Designing a minibinder for a benzene dioxygenase ferredoxin subunit

The target is the ferredoxin subunit of benzene dioxygenase from Alphaproteobacteria.

Target sequence: MTETRISIGRADEWADGDIHRIEGEPPIAVYNDGGTFYATTDWCTHDRASLAEGWVEDGAIVCPWHMAKFCLRTGKALTAPASVDLECFQVTVEDNEVFVVRSMPS

Starting binder sequence: NEEEEISKEYFRFNLEKIREIIAKGRTSKIYLENLRRIYSRRQDFFKRNPGFEKEFLRLLNIVAAQQ

In silico complex, binder last:
């Protein structure tokens, strides 16, 4: 396992509710919820919908397909039709820079 | 079909969200980049639904002008 830190810009450039998609396998969505940053896989577990095309609502990400909700902190599926939890990634903020940590299988 | 109706419902909600974000002054370069990504990924839908495209671009341009 190789741990990689990916910079996604300065924390103060993110507005509340902003989402940014990091390309990759898997792609990662990063969310700003009231100044706290979270990251999950970008693919909704129900279908091929991109979570970065959804919106943040009270600690959850709302998937654009069938309006499924997932907890940002834990990835847990909160409402039908979602039934499989999202993989979460660590986000750190260092000197106003936002980093996502992903583990790369090798 | 069902996928087309789901996409229309999504854009009805998303257009309203964009209007809300503009009205609240919560636009950002991050948000603008995400909207541009959505526009690029949904070209087939917009070709089939030019009314949605027109309104999405109108709002996108407003967000861009605020940056």
């Amino acid at each position: 396992m190789t741990e990689t830190r990916i910079s996604i810009g300065r924390a103060d450039e993110w507005a509340d509710g902003d989402i940014h998609r990091i390309e990759g396998e898997p792609p990662i969505a990063v969310y700003n919820d009231g100044g706290t940053f979270y990251a999950t896989t970008d693919w909704c577990t129900h279908d091929r919908a991109s979570l970065a095309e959804g919106w943040v609502e009270d600690g959850a990400i709302v998937c654009p397909w069938h309006m499924a909700k997932f907890c940002l902190r834990t990835g847990k599926a909160l409402t039908a039709p979602a039934s499989v939890d999202l993989e979460c990634f660590q986000v750190t903020v260092e000197d106003n820079e936002v980093f996502v940590v992903r583990s790369m299988p090798s | 079909n069902e996928e087309e109706e789901i996409s229309k419902e999504y854009f009805r909600f998303n257009l309203e969200k964009i209007r809300e974000i503009i009205a609240k002054g919560r636009t950002s370069k991050i948000y603008l980049e995400n909207l541009r990504r959505i526009y690029s990924r949904r070209q087939d839908f917009f070709k089939r639904n030019p009314g949605f495209e027109k309104e999405f671009l109108r709002l996108l341009n407003i967000v861009a002008a605020q940056q």

All structures and binding outcomes here are computed predictions, not measurements.

Trial 1. True or false: making K17M and R26F in the starting binder costs it some predicted binding.

Result: True, and the loss is large. Originally, binder K17 rests against target W55, and R26 hydrogen-bonds to the backbone of target D16. Phenylalanine's side chain cannot make that bond, which may matter, but the variant cannot be placed reliably on the target.

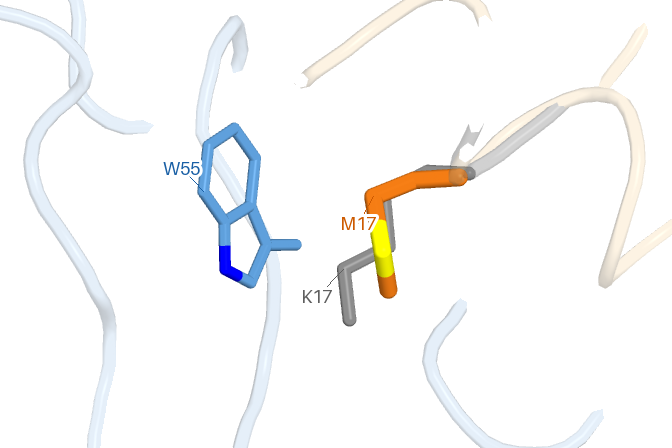
K17M beside target W55, overlaid on the earlier pose, with the old side chain gray, the new one orange and target residues blue. Throughout, dashed lines are the polar contacts of just the one model drawn; some don't hold up in repeat predictions, and the text doesn't count them.

Trial 2. With E2Y, I30N, Y31R and R37Y, is the starting binder predicted to hold on as well as before?

Result: No, it holds on less well. Y37 lies against target R21, S50, A52 and E53 and keeps a hydrogen bond to S50, but lacks arginine's salt bridge to target D42. N30 puts a polar group against target W14, while Y2 only grazes target H66. R31 gains a salt bridge to target D18, but the binder's K17 packing and R26 hydrogen bond disappear.

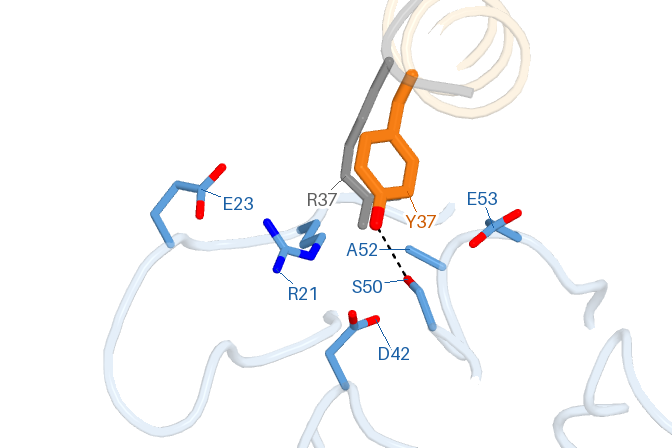
R37Y among target R21, D42, S50, A52 and E53.

Trial 3. For E9L, N14L, I21V and Y31R in the starting binder, which way does predicted binding move?

Result: Upward: it improves, and this variant becomes the running best. Y31 only brushed target D18, whereas positively charged R31 forms a salt bridge with it. Binder R26 trades its backbone hydrogen bond for packing and a salt bridge with target D16. L14 lightly touches target E53 and W55, and L9 and V21 make no lasting contact. Charge pairing is a plausible source of the gain, though no substitution is tested alone.

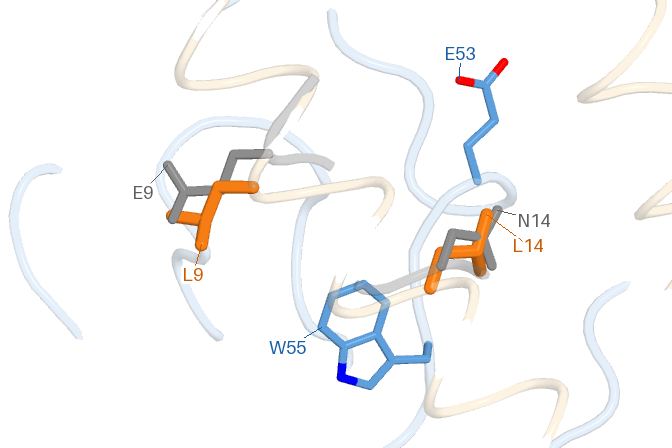
N14L and E9L, with target E53 and W55.

Trial 4. Sort the running best plus S7V, I38V, R41M and R42E into a predicted bin: stronger binder, weaker binder or no change.

Result: Much weaker binder, with no dependable model of the complex. In the running best, I38 and R41 pack against target E53, and R41 and R42 form salt bridges to it. Shortening one side chain, neutralizing another and reversing the charge of the third probably dismantles this cluster. Binder S7 has no steady contact to lose.

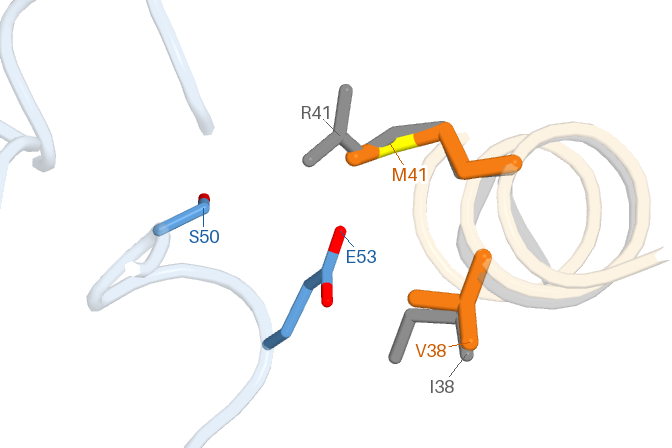
R41M and I38V near target S50 and E53, overlaid on the earlier pose.

Trial 5. True or false: I30L and R41V would reduce the running best's predicted binding.

Result: True, binding falls. L30 keeps the packing on target W14 and D18 and also reaches H20. Short, uncharged V41, however, loses the salt bridge to target E53 and scarcely reaches it. That seems the likelier cause, and new contacts from binder L14 and R31 do not compensate.

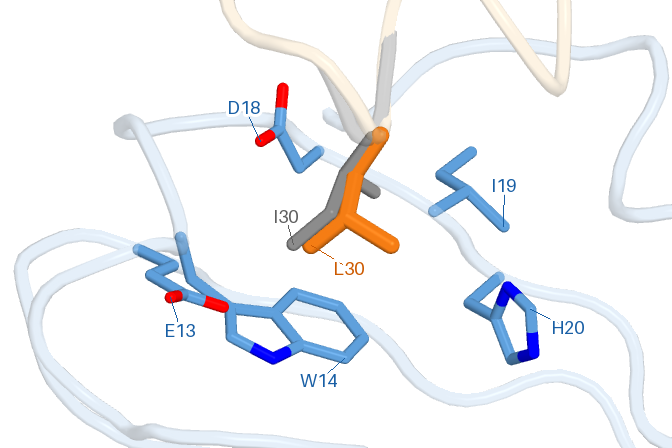
I30L beside target W14, D18 and H20.

Trial 6. Does the I30M, R31E variant hold the target as well as the running best in the model?

Result: No, far less well. Its placement is uncertain, but glutamate replaces the binder's partner for target D18 with a like charge, which would be expected to repel. Flexible methionine may also fit target W14 differently from isoleucine.

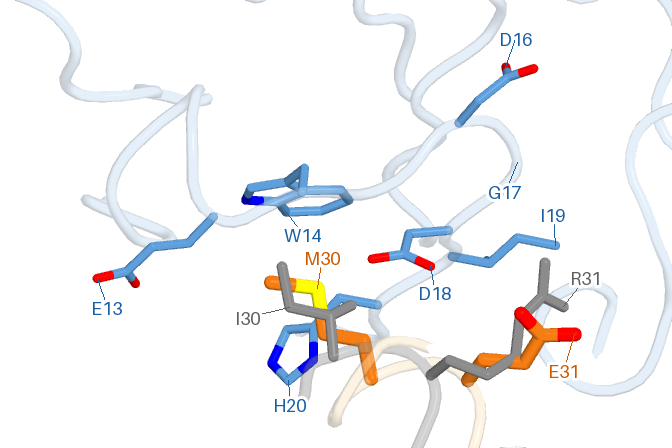
I30M and R31E near target W14, D16 and D18.

Trial 7. In which direction do E3I, Y10W, R37W and R42K shift predicted binding?

Result: Sharply downward, and no trustworthy pose emerges. In the running best, E3 packs on target W65, while Y10 hydrogen-bonds to the backbone of target E53 and lies against W55 and P64. R37 and R42 both pair with target E53. Tryptophan lacks both tyrosine's hydroxyl and arginine's charge, so several contacts are plausibly disturbed at once.

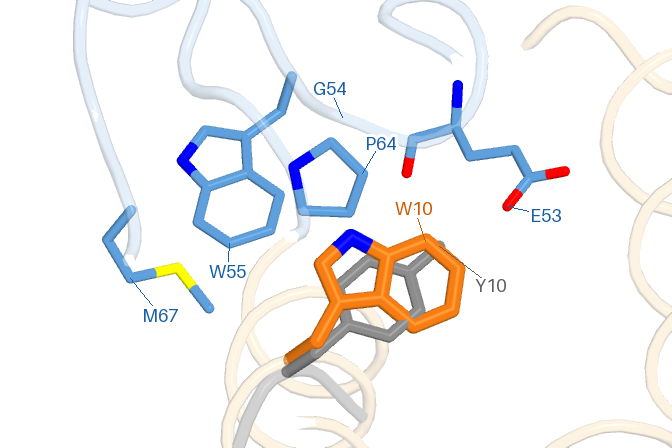
Y10W near target E53, W55 and P64, overlaid on the earlier pose.

Trial 8. Is the I30A, R31P, N34A, R41S variant predicted to be stronger, weaker or unchanged?

Result: Much weaker, without a reliable bound structure. The replaced side chains supply packing on target W14, salt bridges to D18 and E53, and, from binder N34, a hydrogen bond to the backbone of target A52. The small replacements are unlikely to reproduce these, and proline may distort the binder's second helix.

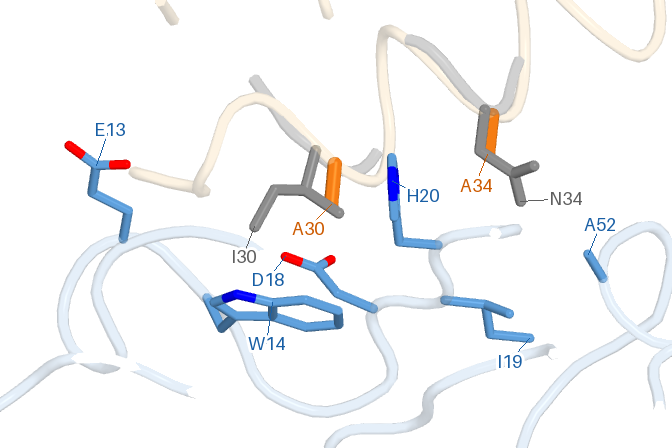
I30A and N34A near target W14, D18 and A52, overlaid on the earlier pose.

Trial 9. True or false: F13A, K17R, R26K and R31E together cost predicted binding.

Result: True, a great deal is lost. A13 and R17 still pack against target W55. K26, though still positive, loses the salt bridge to target D16 and only skims A15, while E31 sets a negative charge near target D18. The disrupted charge pairs are the likeliest explanation.

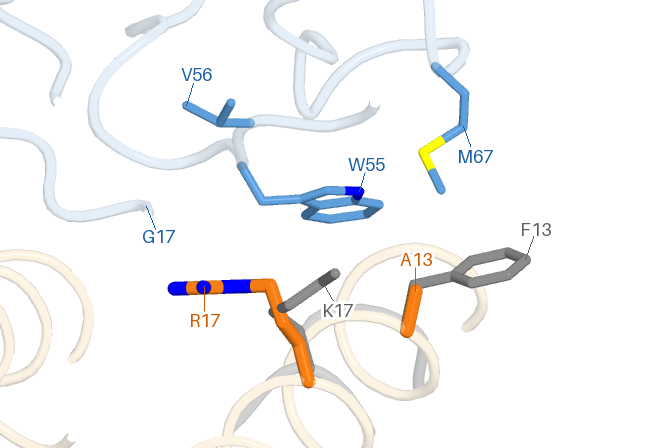
K17R and F13A beside target W55 and M67.

Trial 10. With T27Q, R31K, E33P and N34K, is the binder expected to keep its grip?

Result: No, it holds on much less well, and its position is unresolved. Binder T27 and E33 have only glancing contacts beforehand, but proline at 33 could disrupt the helix that presents R31 to target D18 and N34 to target A52. Whether lysine could serve at 31 remains open.

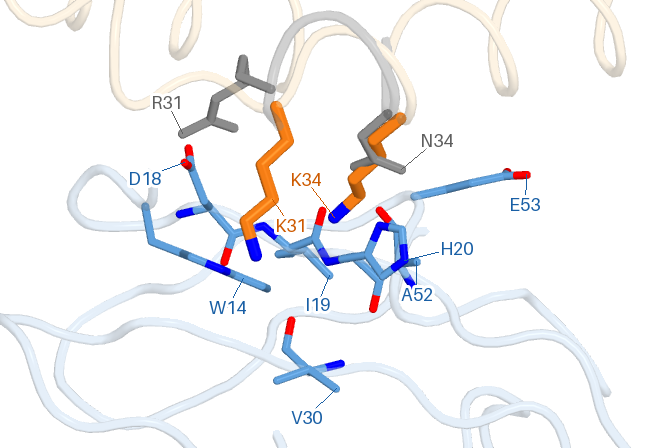
N34K and R31K near target D18, A52 and E53, overlaid on the earlier pose.

Trial 11. For R31L with N34K, what is the direction of any predicted change?

Result: Downward: binding deteriorates. K34 keeps the hydrogen bond to the backbone of target A52, adds one to that of G54 and packs on E53. L31 makes only slight contact with target D18, and the missing salt bridge appears to outweigh those additions.

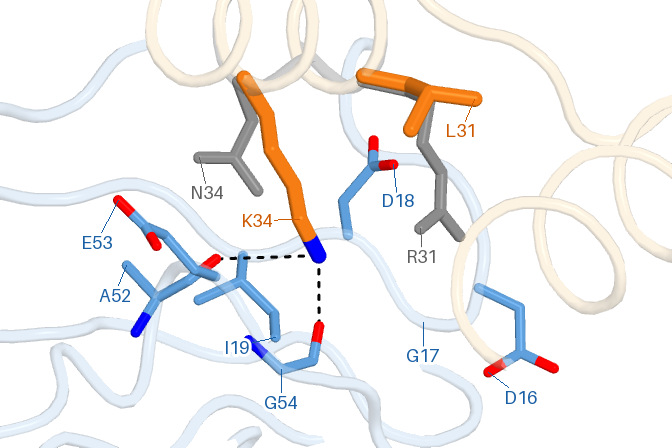
N34K and R31L with target D18, A52, E53 and G54.

Trial 12. Which predicted bin fits I6V, Y10R, R37K and R42K: stronger, weaker or no change?

Result: Much weaker, with no convincing pose. Valine shortens a side chain that packs on target W65 and H66, and R10 removes the ring lying against target W55 and P64. The lysines retain positive charge for target E53, but may not match arginine's reach and hydrogen-bond geometry.

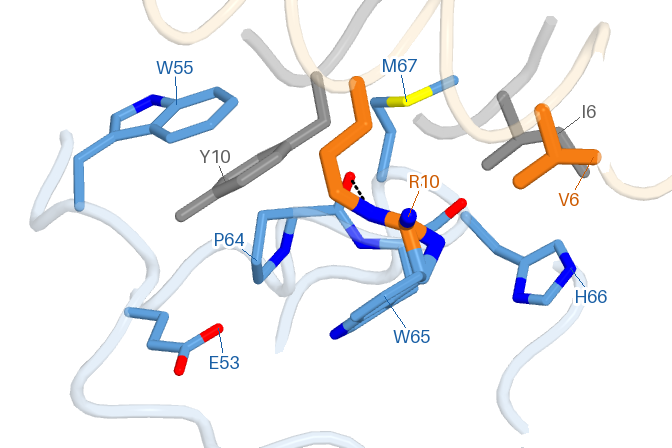
Y10R and I6V near target W55, P64, W65 and H66, overlaid on the earlier pose.

Trial 13. True or false: L14A, R26N, R31H and R37W would lower predicted binding.

Result: True, binding is reduced. N26 hydrogen-bonds to the backbone of target D16, H31 grazes target D18, and W37 covers target R21, S50, A52 and E53, but none keeps its predecessor's salt bridge. A14 packs on target W55, while binder E3 and I6 lose target W65. Extra contacts from binder R41 and R42 apparently cannot make up the difference.

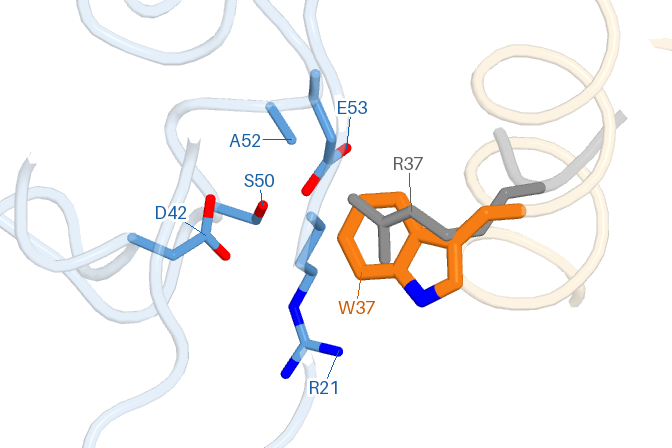
R37W among target R21, S50, A52 and E53.

Trial 14. Is the L14A, R31L variant predicted to hold on as well as the running best?

Result: No, far less well. Leucine again gives up the salt bridge to target D18, and A14, like L14, touches target W55 only lightly. The lost charge pair is a likely contributor, but the contacts do not explain why the drop exceeds that in trial 13.

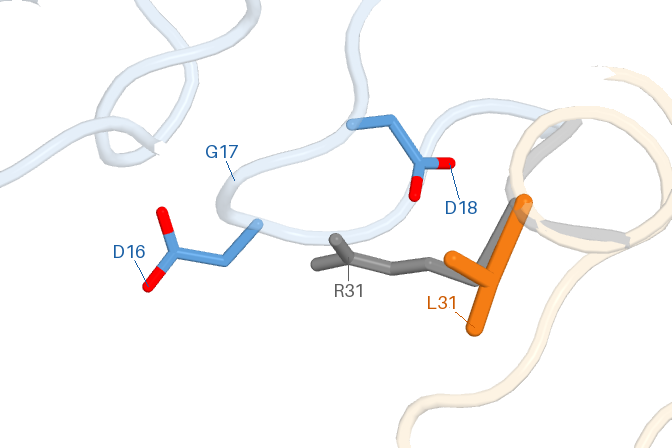
R31L beside target D16, G17 and D18.

Trial 15. Which way does predicted binding go with S7H, L14F, N34M and R37Y?

Result: Steeply downward, leaving the binding mode uncertain. Methionine cannot replace N34's hydrogen bond to target A52, nor tyrosine R37's salt bridge to target E53. The larger rings at binder positions 7 and 14 could also contribute.

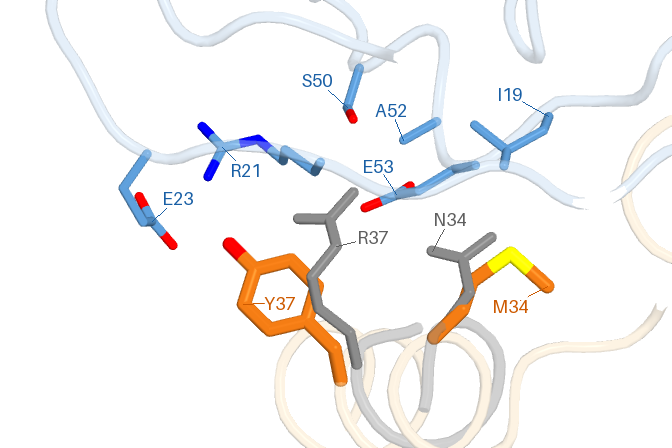
R37Y and N34M near target R21, S50, A52 and E53, overlaid on the earlier pose.

Trial 16. Sort F11M with F13A by predicted binding: stronger, weaker or no change.

Result: Stronger binder, and both substitutions are kept. Binder position 11 has no steady target contact before or after, and A13 packs on target W55 as F13 did. Binder L14 now also packs on W55, and R31 adds a hydrogen bond to the backbone of target G17. Less bulk may let the binder settle closer, though the two substitutions cannot be separated. F13A also appears in trial 9, which suggests that its companions caused that loss.

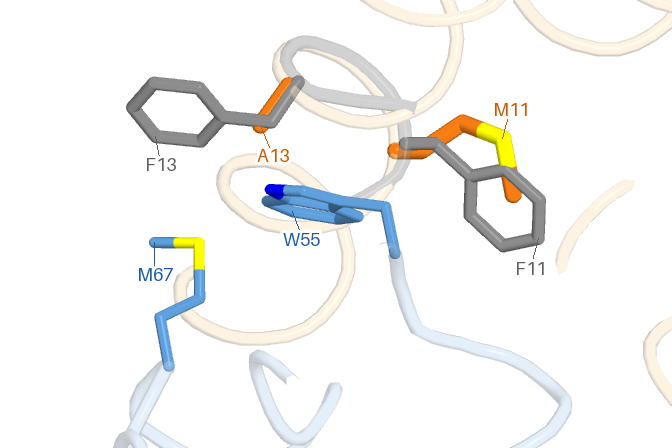
F13A and F11M, with target W55 and M67.

The best design overall comes from trial 16. It carries E9L, F11M, F13A, N14L, I21V and Y31R, and is predicted to bind far better than the start, with a confidently modelled interface.

Final binder sequence: NEEEEISKLYMRALLEKIREVIAKGRTSKIRLENLRRIYSRRQDFFKRNPGFEKEFLRLLNIVAAQQ

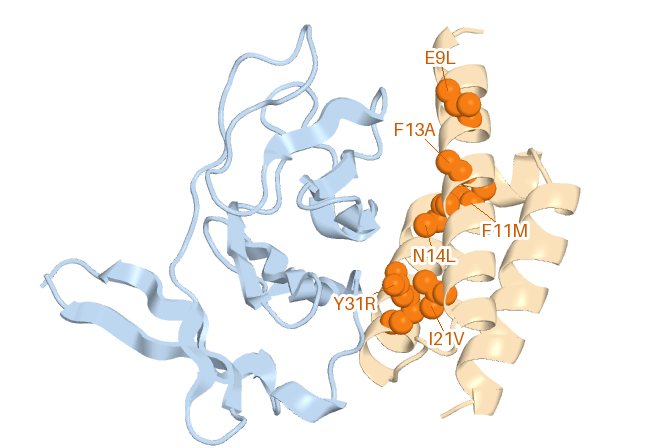
The final complex, with the target pale blue, the binder pale orange and side chains that differ from the start as orange spheres.

Against this target, the predictions favor arginines facing its acidic residues: binder R26 for target D16, R31 for D18, and R37, R41 and R42 around E53. Hydrogen bonds from binder S28 to target D18 and from binder N34 to the backbone of target A52 support these pairs, as does hydrophobic packing of binder I30 on target W14 and binder I38 on target E53.

On the binder's first helix, the predictions favor side chains that lie against the target's rings: E3 and I6 at W65, and Y10, A13, L14 and K17 at W55, where a small residue suffices at position 13. They disfavor acidic residues at binder positions 31 and 42, prolines in the second helix, and trading a salt bridge for extra packing. Because substitutions are always tested in groups, each preference remains an inference.